# Editing a nanobody against an Oleidesulfovibrio Hpt domain

A single tryptophan sits among the leucines, alanines and charged side chains of a mostly helical site on our target, an Hpt domain protein from Oleidesulfovibrio. The binder is a nanobody. Every structure and outcome here is a computed prediction, and nothing comes from an assay.

Target: MATRPMELPVFAPDEAAQHLGLRREDVLYLAGMFLQDVKAWRETLETVAVQPDLLRAAAHRLKGEAANLGAQALRAAAFALESAILSGSCRVQTEELRLALLAELEAFAQEMHDGWQGKEAGVSKVTD

Starting nanobody: EVQLLESGGGLVQPGGSLRLSCAASGRTSSILLMGWFRQAPGKGREFVATIRWDDGSTYYGDSVKGRFTISRDNSKNTAYLQMNSLRAEDTAVYYCAAYGRDPGYGGGFELHEYWGQGTQVTVSS

The two are predicted to dock like this:
């Protein structure tokens, strides 16, 4: 079980809808596409783990993606990692933040997976 | 990058019809969703309609439902907005938007918003 120091939501679809100007259903569609990206993000964060400039860049990009999709806990973890690297934090602290970011990535992915399961469990697909 | 070009705006009488087009060019294979928004003078941007690029599912704003129809032509990378039973309150600049994924450095993808220049629709007698 991942340790979460903050009580930010894993997924805030209504805030994402306001941010993007879209209907909630379109936000769910766009956020669900993120499931296709989870493996690549995990591999990226593992590959660049000991390369601070690349890790910072990856955290920065994931922060932006999380903001767009309403993944507030994921965004916060990415922001914390990026900020720690920019401030010259030690490798132990940076590694702890990278692992926390990976945990939030998996939590958001699970939330999106459960949303797709909700569609199979009787949520009707409507054009309107 | 994706570039969007709107066309089809103009002046029309109440009750009339217009068809807007939005042609996408560039890296169009990244497009997941296209849609239309509008902004009347002194007001914020309002959601009009979206269409999903994969299966054609559509969603409409409450103020236009039943009067406007969004459609697509995948062979031309173009979305259309058929506007019927137009009213004075439909007067606005209409903007096309596309939402797509770009590959990022280091292997991830990002959601990006692309916007057209806007086309004026004026409904007046």
């Amino acid at each position: 079980m991942a340790t979460r120091p903050m009580e930010l939501p894993v997924f805030a679809p209504d805030e994402a809808a306001q941010h993007l100007g879209l209907r909630r259903e379109d936000v769910l569609y766009l956020a669900g596409m993120f499931l296709q990206d989870v493996k690549a993000w995990r591999e990226t964060l593992e590959t660049v783990a000991v390369q601070p400039d690349l890790l910072r860049a990856a955290a920065h990009r994931l922060k932006g993606e999380a903001a767009n999709l309403g993944a507030q806990a994921l965004r916060a973890a990415a922001f914390a990692l990026e900020s720690a690297i920019l401030s010259g934090s030690c490798r132990v602290q940076t590694e702890e933040l990278r692992l926390a970011l990976l945990a939030e990535l998996e939590a958001f992915a699970q939330e999106m997976h459960d949303g797709w399961q909700g569609k199979e469990a009787g949520v009707s697909k409507v054009t309107d | 990058e994706v570039q969007l070009l709107e066309s089809g705006g103009g002046l029309v009488q109440p009750g009339g019809s217009l068809r807007l087009s939005c042609a996408a060019s560039g890296r169009t294979s990244s497009i997941l969703l296209m849609g239309w928004f509008r902004q009347a003078p002194g007001k914020g941007r309002e959601f009009v309609a979206t269409i999903r690029w994969d299966d054609g599912s559509t969603y409409y704003g409450d103020s236009v439902k039943g009067r406007f129809t969004i459609s697509r032509d995948n062979s031309k990378n173009t979305a259309y907005l058929q506007m019927n039973s137009l009213r004075a309150e439909d007067t606005a600049v209409y903007y096309c938007a596309a939402y797509g994924r770009d590959p990022g450095y280091g292997g991830g993808f990002e959601l990006h918003e692309y916007w057209g220049q806007g086309t004026q629709v004026t409904v007046s007698s």

Numbering runs sequentially along each chain, without an antibody scheme. Edits are always to the nanobody, and each variant is compared with the template, the best design so far.

## L33P and Y59R

Can CDR1 take a proline and CDR2 an arginine? L33 rests on the target's L22 and D26, and Y59 on its E25.

The pair is predicted to be severely damaging, leaving no reliable binding pose. Proline may distort the backbone, but either edit could be responsible.

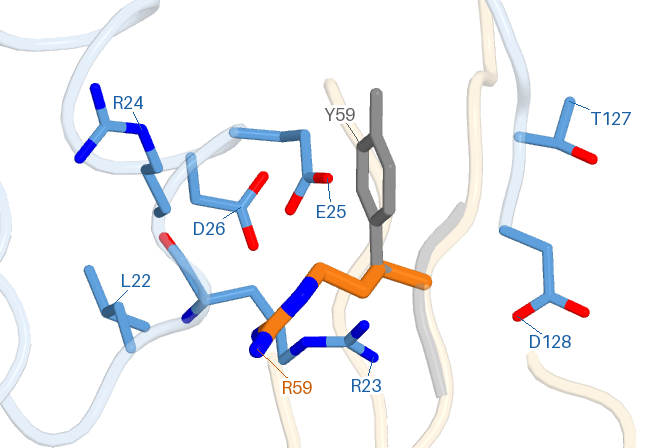
Y59R near the target's R23, E25 and D26, with the variant overlaid on the earlier pose (old side chain gray, new orange, target residues blue). In every panel, a dashed line is a polar contact in that particular model; only those that persist from model to model count as bonds in the text.

## G108M and F109E

What about two neighbors in CDR3? G108 has no stable contact, while F109 grazes the target's D37, W41 and E65.

Together, the edits are predicted to be damaging. M108 reaches the target's A40, W41 and T44, but E109 puts negative charge beside its D37, a plausible source of repulsion. The nanobody's R101 and G106 also lose hydrogen bonds.

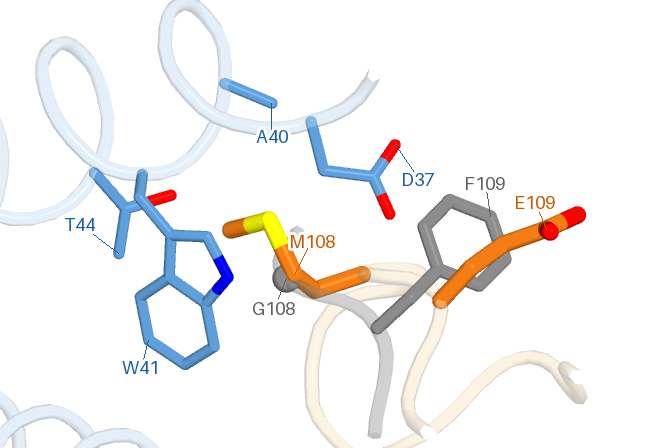
G108M and F109E with the target's D37, A40, W41 and T44.

## Y59N and F109Y

How do asparagine and tyrosine fare? They replace Y59, against the target's E25, and F109, lightly touching its D37, W41 and E65.

This variant is predicted to be tolerated, and the template stays. N59 meets the target's R23 and hydrogen-bonds to D26, while Y109 leans on D37. Contacts lost by the nanobody's T50 and D54 may offset those gains.

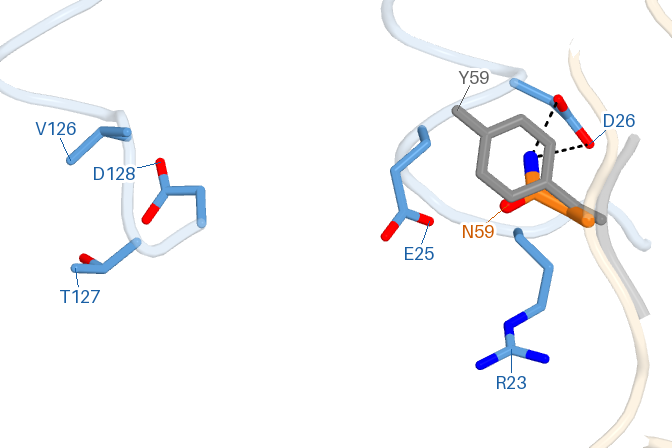
Y59N near the target's R23, E25 and D26.

## G106Q

Is there room for glutamine at 106? The CDR3 glycine there hydrogen-bonds through its backbone to the target's T44.

The edit is predicted to be damaging. That bond disappears, and Q106 finds no lasting partner. The loop may depend on glycine's flexibility, though contacts alone cannot show this.

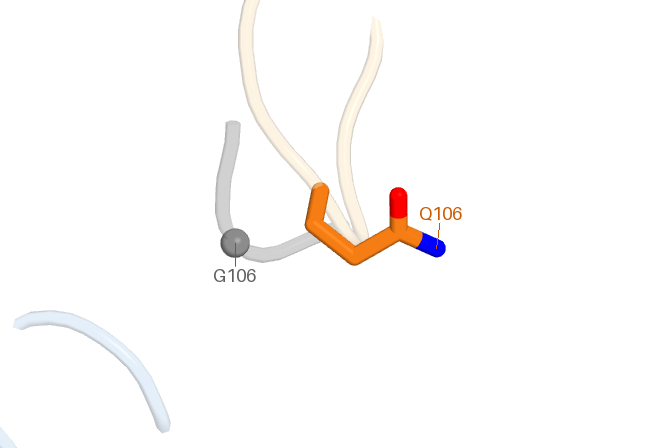
G106Q with the old binder overlaid on the new pose and no target residue close enough to draw.

## L32N and L33I

Does CDR1 need its leucines? L32 touches the target's L30 and M33 and makes a backbone hydrogen bond to Y29. L33 lies against the target's L22 and D26.

Replacing both is predicted to be tolerated, without displacing the template. N32 keeps only M33, while I33 covers the target's D26, Y29 and L30, perhaps compensating.

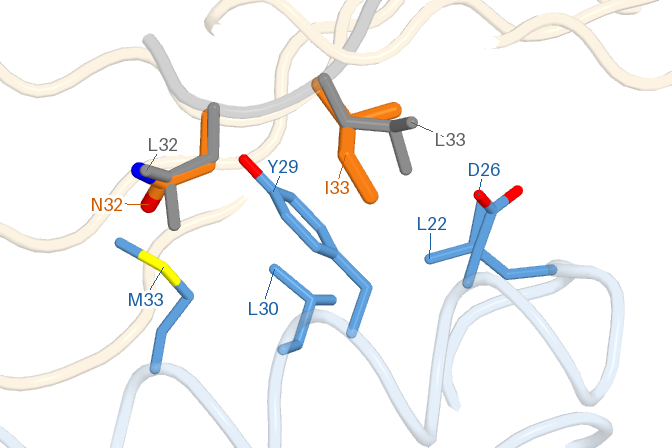
L32N and L33I beside the target's L22, D26, Y29, L30 and M33.

## Y105F and G108L

What happens when CDR3 becomes more hydrophobic? Y105 only brushes the target's R61, and G108 has no steady partner.

The combination is predicted to be advantageous and becomes the template. F105 settles against the target's R61, and L108 covers its A40, W41 and T44. Burying more nonpolar surface probably helps, although neither edit can take sole credit. The nanobody's G106 loses its bond to T44, so that bond appears dispensable.

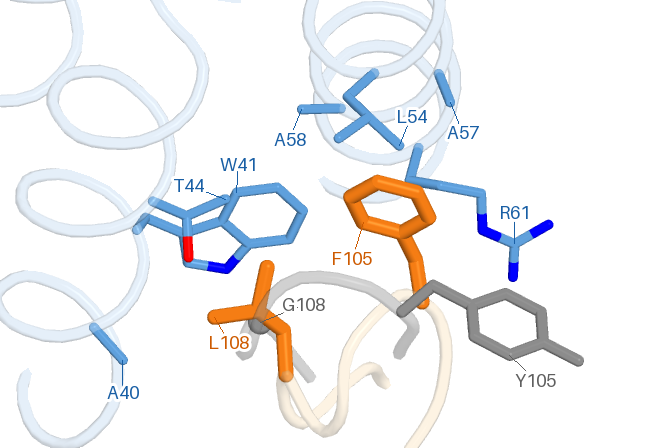
Y105F and G108L with target residues including A40, W41, T44 and R61.

## R52W and L108D

Could tryptophan and aspartate serve here? R52 in CDR2 touches the target's Y29, hydrogen-bonds to the E25 backbone and forms a salt bridge with E120. L108 covers the target's A40, W41 and T44.

Severe damage is predicted, and no credible pose emerges. Aspartate probably suits that largely nonpolar patch poorly, and tryptophan may crowd CDR2, but their effects cannot be separated.

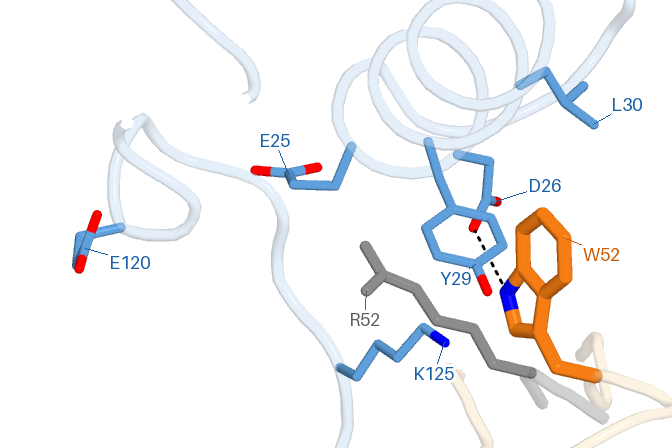
R52W near the target's E25, D26, Y29 and E120.

## F105W

What does a larger ring do at 105? The template's phenylalanine sits against the target's R61.

Tryptophan is predicted to be advantageous, and the edit is carried forward. W105 keeps R61 and adds the target's T44, A57 and A58. This edit stands alone, so the gain belongs to it, most likely because the broader ring covers more helical surface.

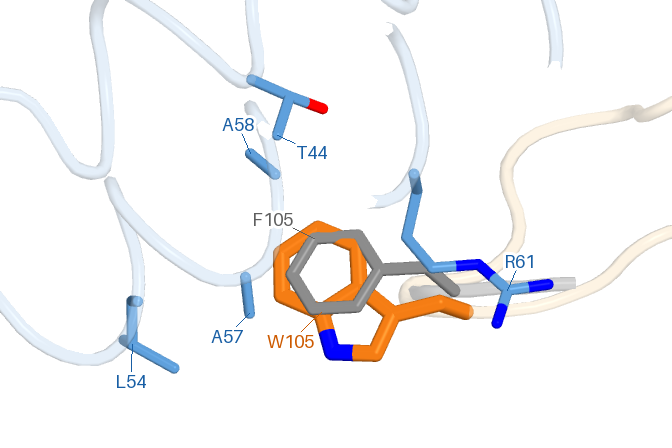
F105W among the target's T44, L54, A57, A58 and R61.

## E113F

Would an aromatic suit the far end of CDR3? In this template, E113 makes only glancing contact with the target's L20.

The swap is predicted to be damaging. F113 lies against the target's L20 and N68, while the nanobody's L33 shifts and R101 loses its hydrogen bond to the target's Q36. These contacts do not clearly explain the decline.

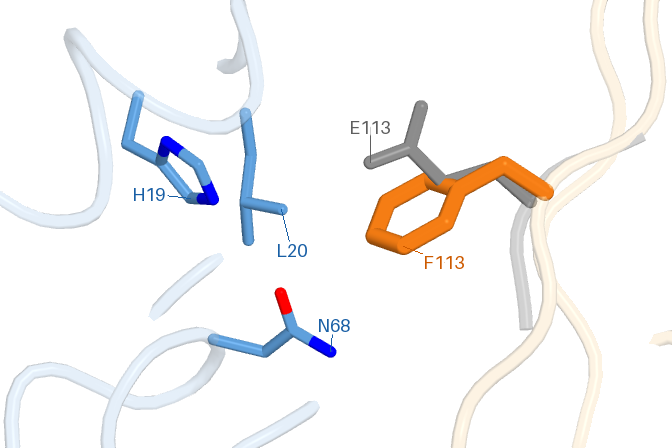
E113F beside the target's H19, L20 and N68.

## F109V

Does position 109 need a ring? F109 skims the target's D37, W41 and E65.

Valine is predicted to be tolerated, leaving the template unchanged. V109 touches the target's D37. With tyrosine also accepted in an earlier pair, this position seems flexible about the size of a neutral side chain.

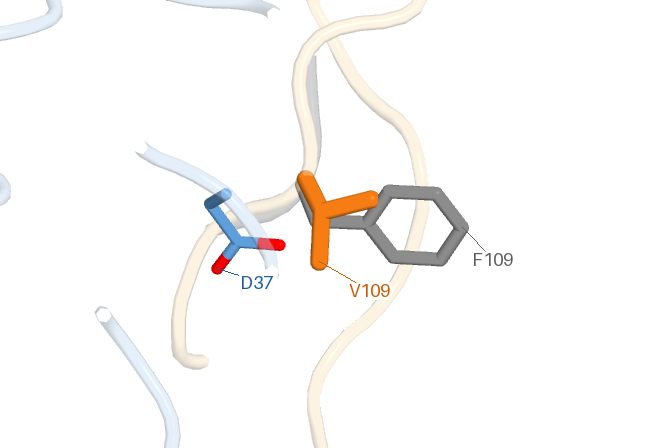
F109V next to the target's D37.

## R52H and Y99F

How about histidine in CDR2 and one less hydroxyl in CDR3? R52 now just rests on the target's Y29. Y99 contacts the target's L22 and L30 and hydrogen-bonds to the L20 backbone.

These edits are predicted to be advantageous, and both enter the template. H52 keeps Y29 and gains a hydrogen bond to the target's D26. F99 gives up its hydrogen bond but retains both leucines. The new polar contact could explain the gain, as could a purely hydrophobic ring among leucines.

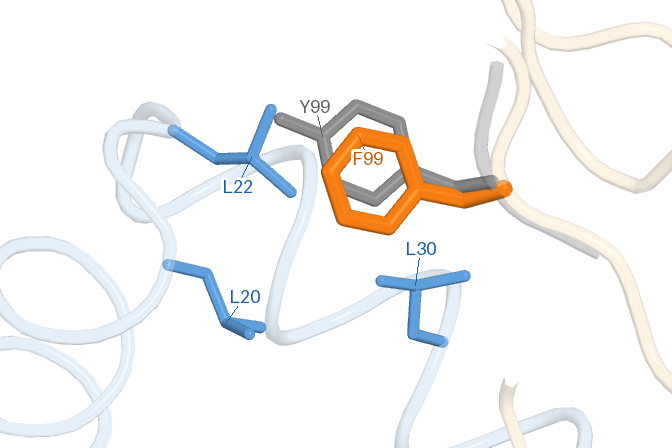
Y99F with the target's L20, L22 and L30.

## Y59T

Can a small polar residue replace Y59? The tyrosine lies along the target's E25.

The prediction is that threonine is tolerated, so the template stands. T59 touches the target's R23 instead, apparently an even trade.

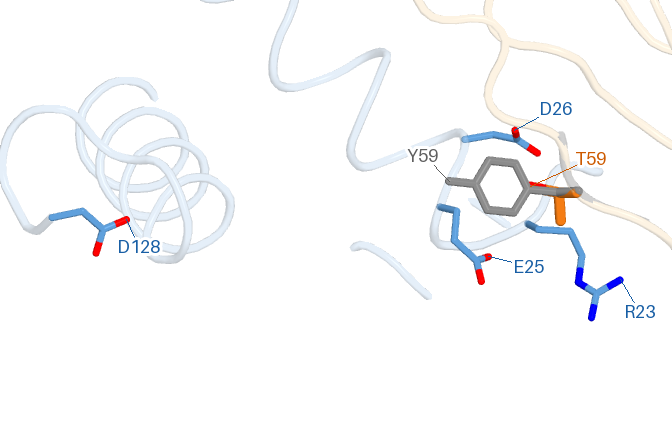
Y59T near the target's R23, E25, D26 and D128.

## L33I

Does branching matter at 33? In the current template, L33 contacts the target's D26, Y29 and L30.

Isoleucine is predicted to be tolerated and is not adopted. It reaches the same residues, as might be expected of a similarly sized hydrophobic side chain, with small contact changes elsewhere.

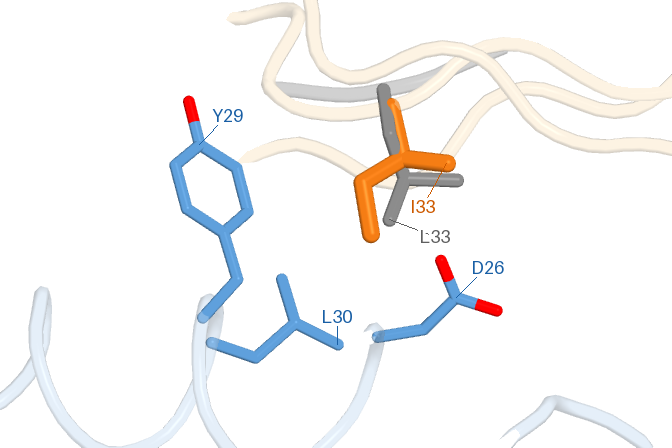
L33I against the target's D26, Y29 and L30.

## T50V and L108R

What if one site loses polarity while another gains charge? T50 in CDR2 hydrogen-bonds to the target's D26, and L108 covers its A40, W41 and T44.

The result is predicted to be severely damaging. V50 cannot donate a hydrogen bond and hardly reaches D26. R108 still contacts A40 and W41, and hydrogen-bonds to T44 and the A40 backbone. Losing a partner for the aspartate and placing charge on a nonpolar patch could both be costly.

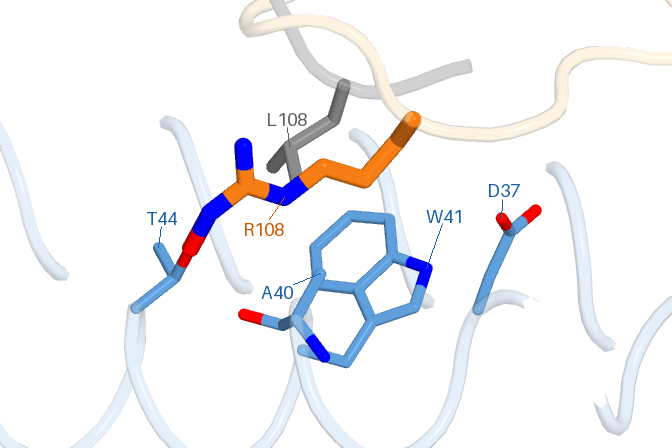
L108R with the target's D37, A40, W41 and T44.

## Y59S and E110R

What follows from a serine in CDR2 and a charge reversal in CDR3? Y59 touches the target's E25. E110 forms a salt bridge with the target's R61 but also sits near its acidic E65.

This pairing is predicted to be damaging. S59 moves to the target's R23, as the tolerated threonine did. R110 contacts R61 and E65, replacing the salt bridge with adjacent positive charges, which makes it the likelier cause.

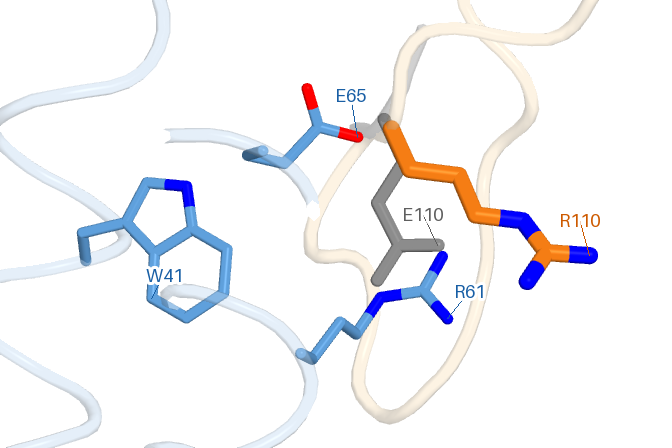
E110R near the target's W41, R61 and E65.

## H52R and L108V

How does arginine at 52 combine with valine at 108? H52 hydrogen-bonds to the target's D26 and touches Y29, while L108 spans its A40, W41 and T44.

The variant is predicted to be damaging. R52 keeps Y29 but loses the bond to D26, and the shorter V108 no longer reaches T44. Either loss may contribute.

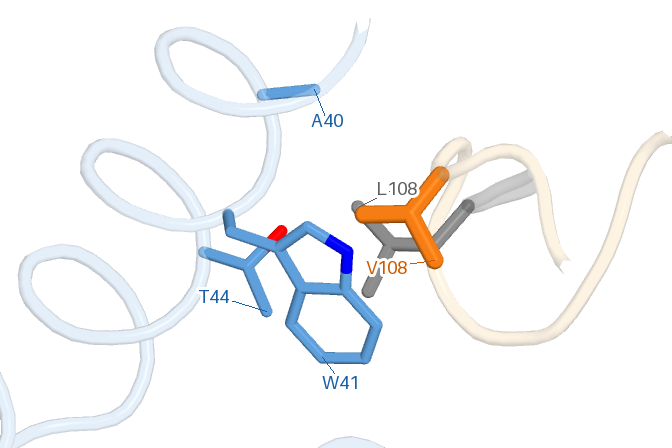
L108V beside the target's A40, W41 and T44.

## The resulting design

The best design carries R52H, Y99F, Y105W (by way of phenylalanine) and G108L. It is predicted to be far better than the start, with a confidently modelled interface.

Final nanobody: EVQLLESGGGLVQPGGSLRLSCAASGRTSSILLMGWFRQAPGKGREFVATIHWDDGSTYYGDSVKGRFTISRDNSKNTAYLQMNSLRAEDTAVYYCAAFGRDPGWGGLFELHEYWGQGTQVTVSS

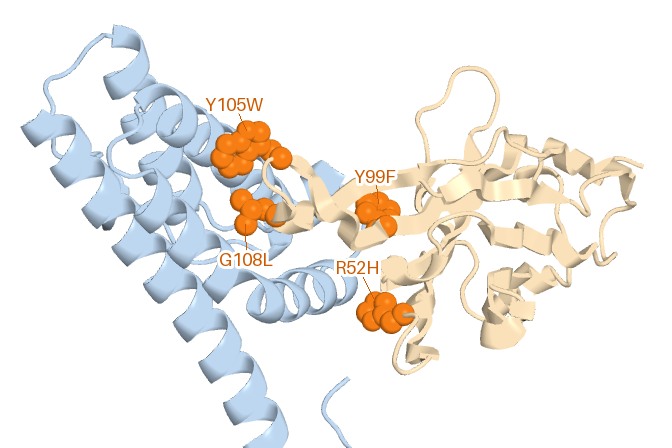
The final complex, with the target pale blue, the binder pale orange and side chains that differ from the start as orange spheres.

## What this target wants

The predictions favor hydrophobic coverage from CDR3. Tryptophan at 105 has the clearest support, lying across the target's T44, L54, A57, A58 and R61. Leucine at 108 suits the target's A40, W41 and T44. The nanobody's L32, L33, F99 and L111 gather around the target's L30, while framework residues F37 and F47 meet its L22.

Around this core, the models favor matched polar partners: hydrogen bonds from the nanobody's T50 and H52 to the target's D26, and salt bridges from its R101 and E110 to the target's D37 and R61, respectively. Nanobody positions 59 and 109 accept some neutral replacements, and 33 accepts isoleucine.

The predictions argue against glutamine at 106 and phenylalanine at 113. With less certainty, because these edits came in pairs, they also disfavor charge at 108, like charges beside the target's D37 or R61, proline at 33, tryptophan at 52 and removing the hydrogen bonds to the target's D26.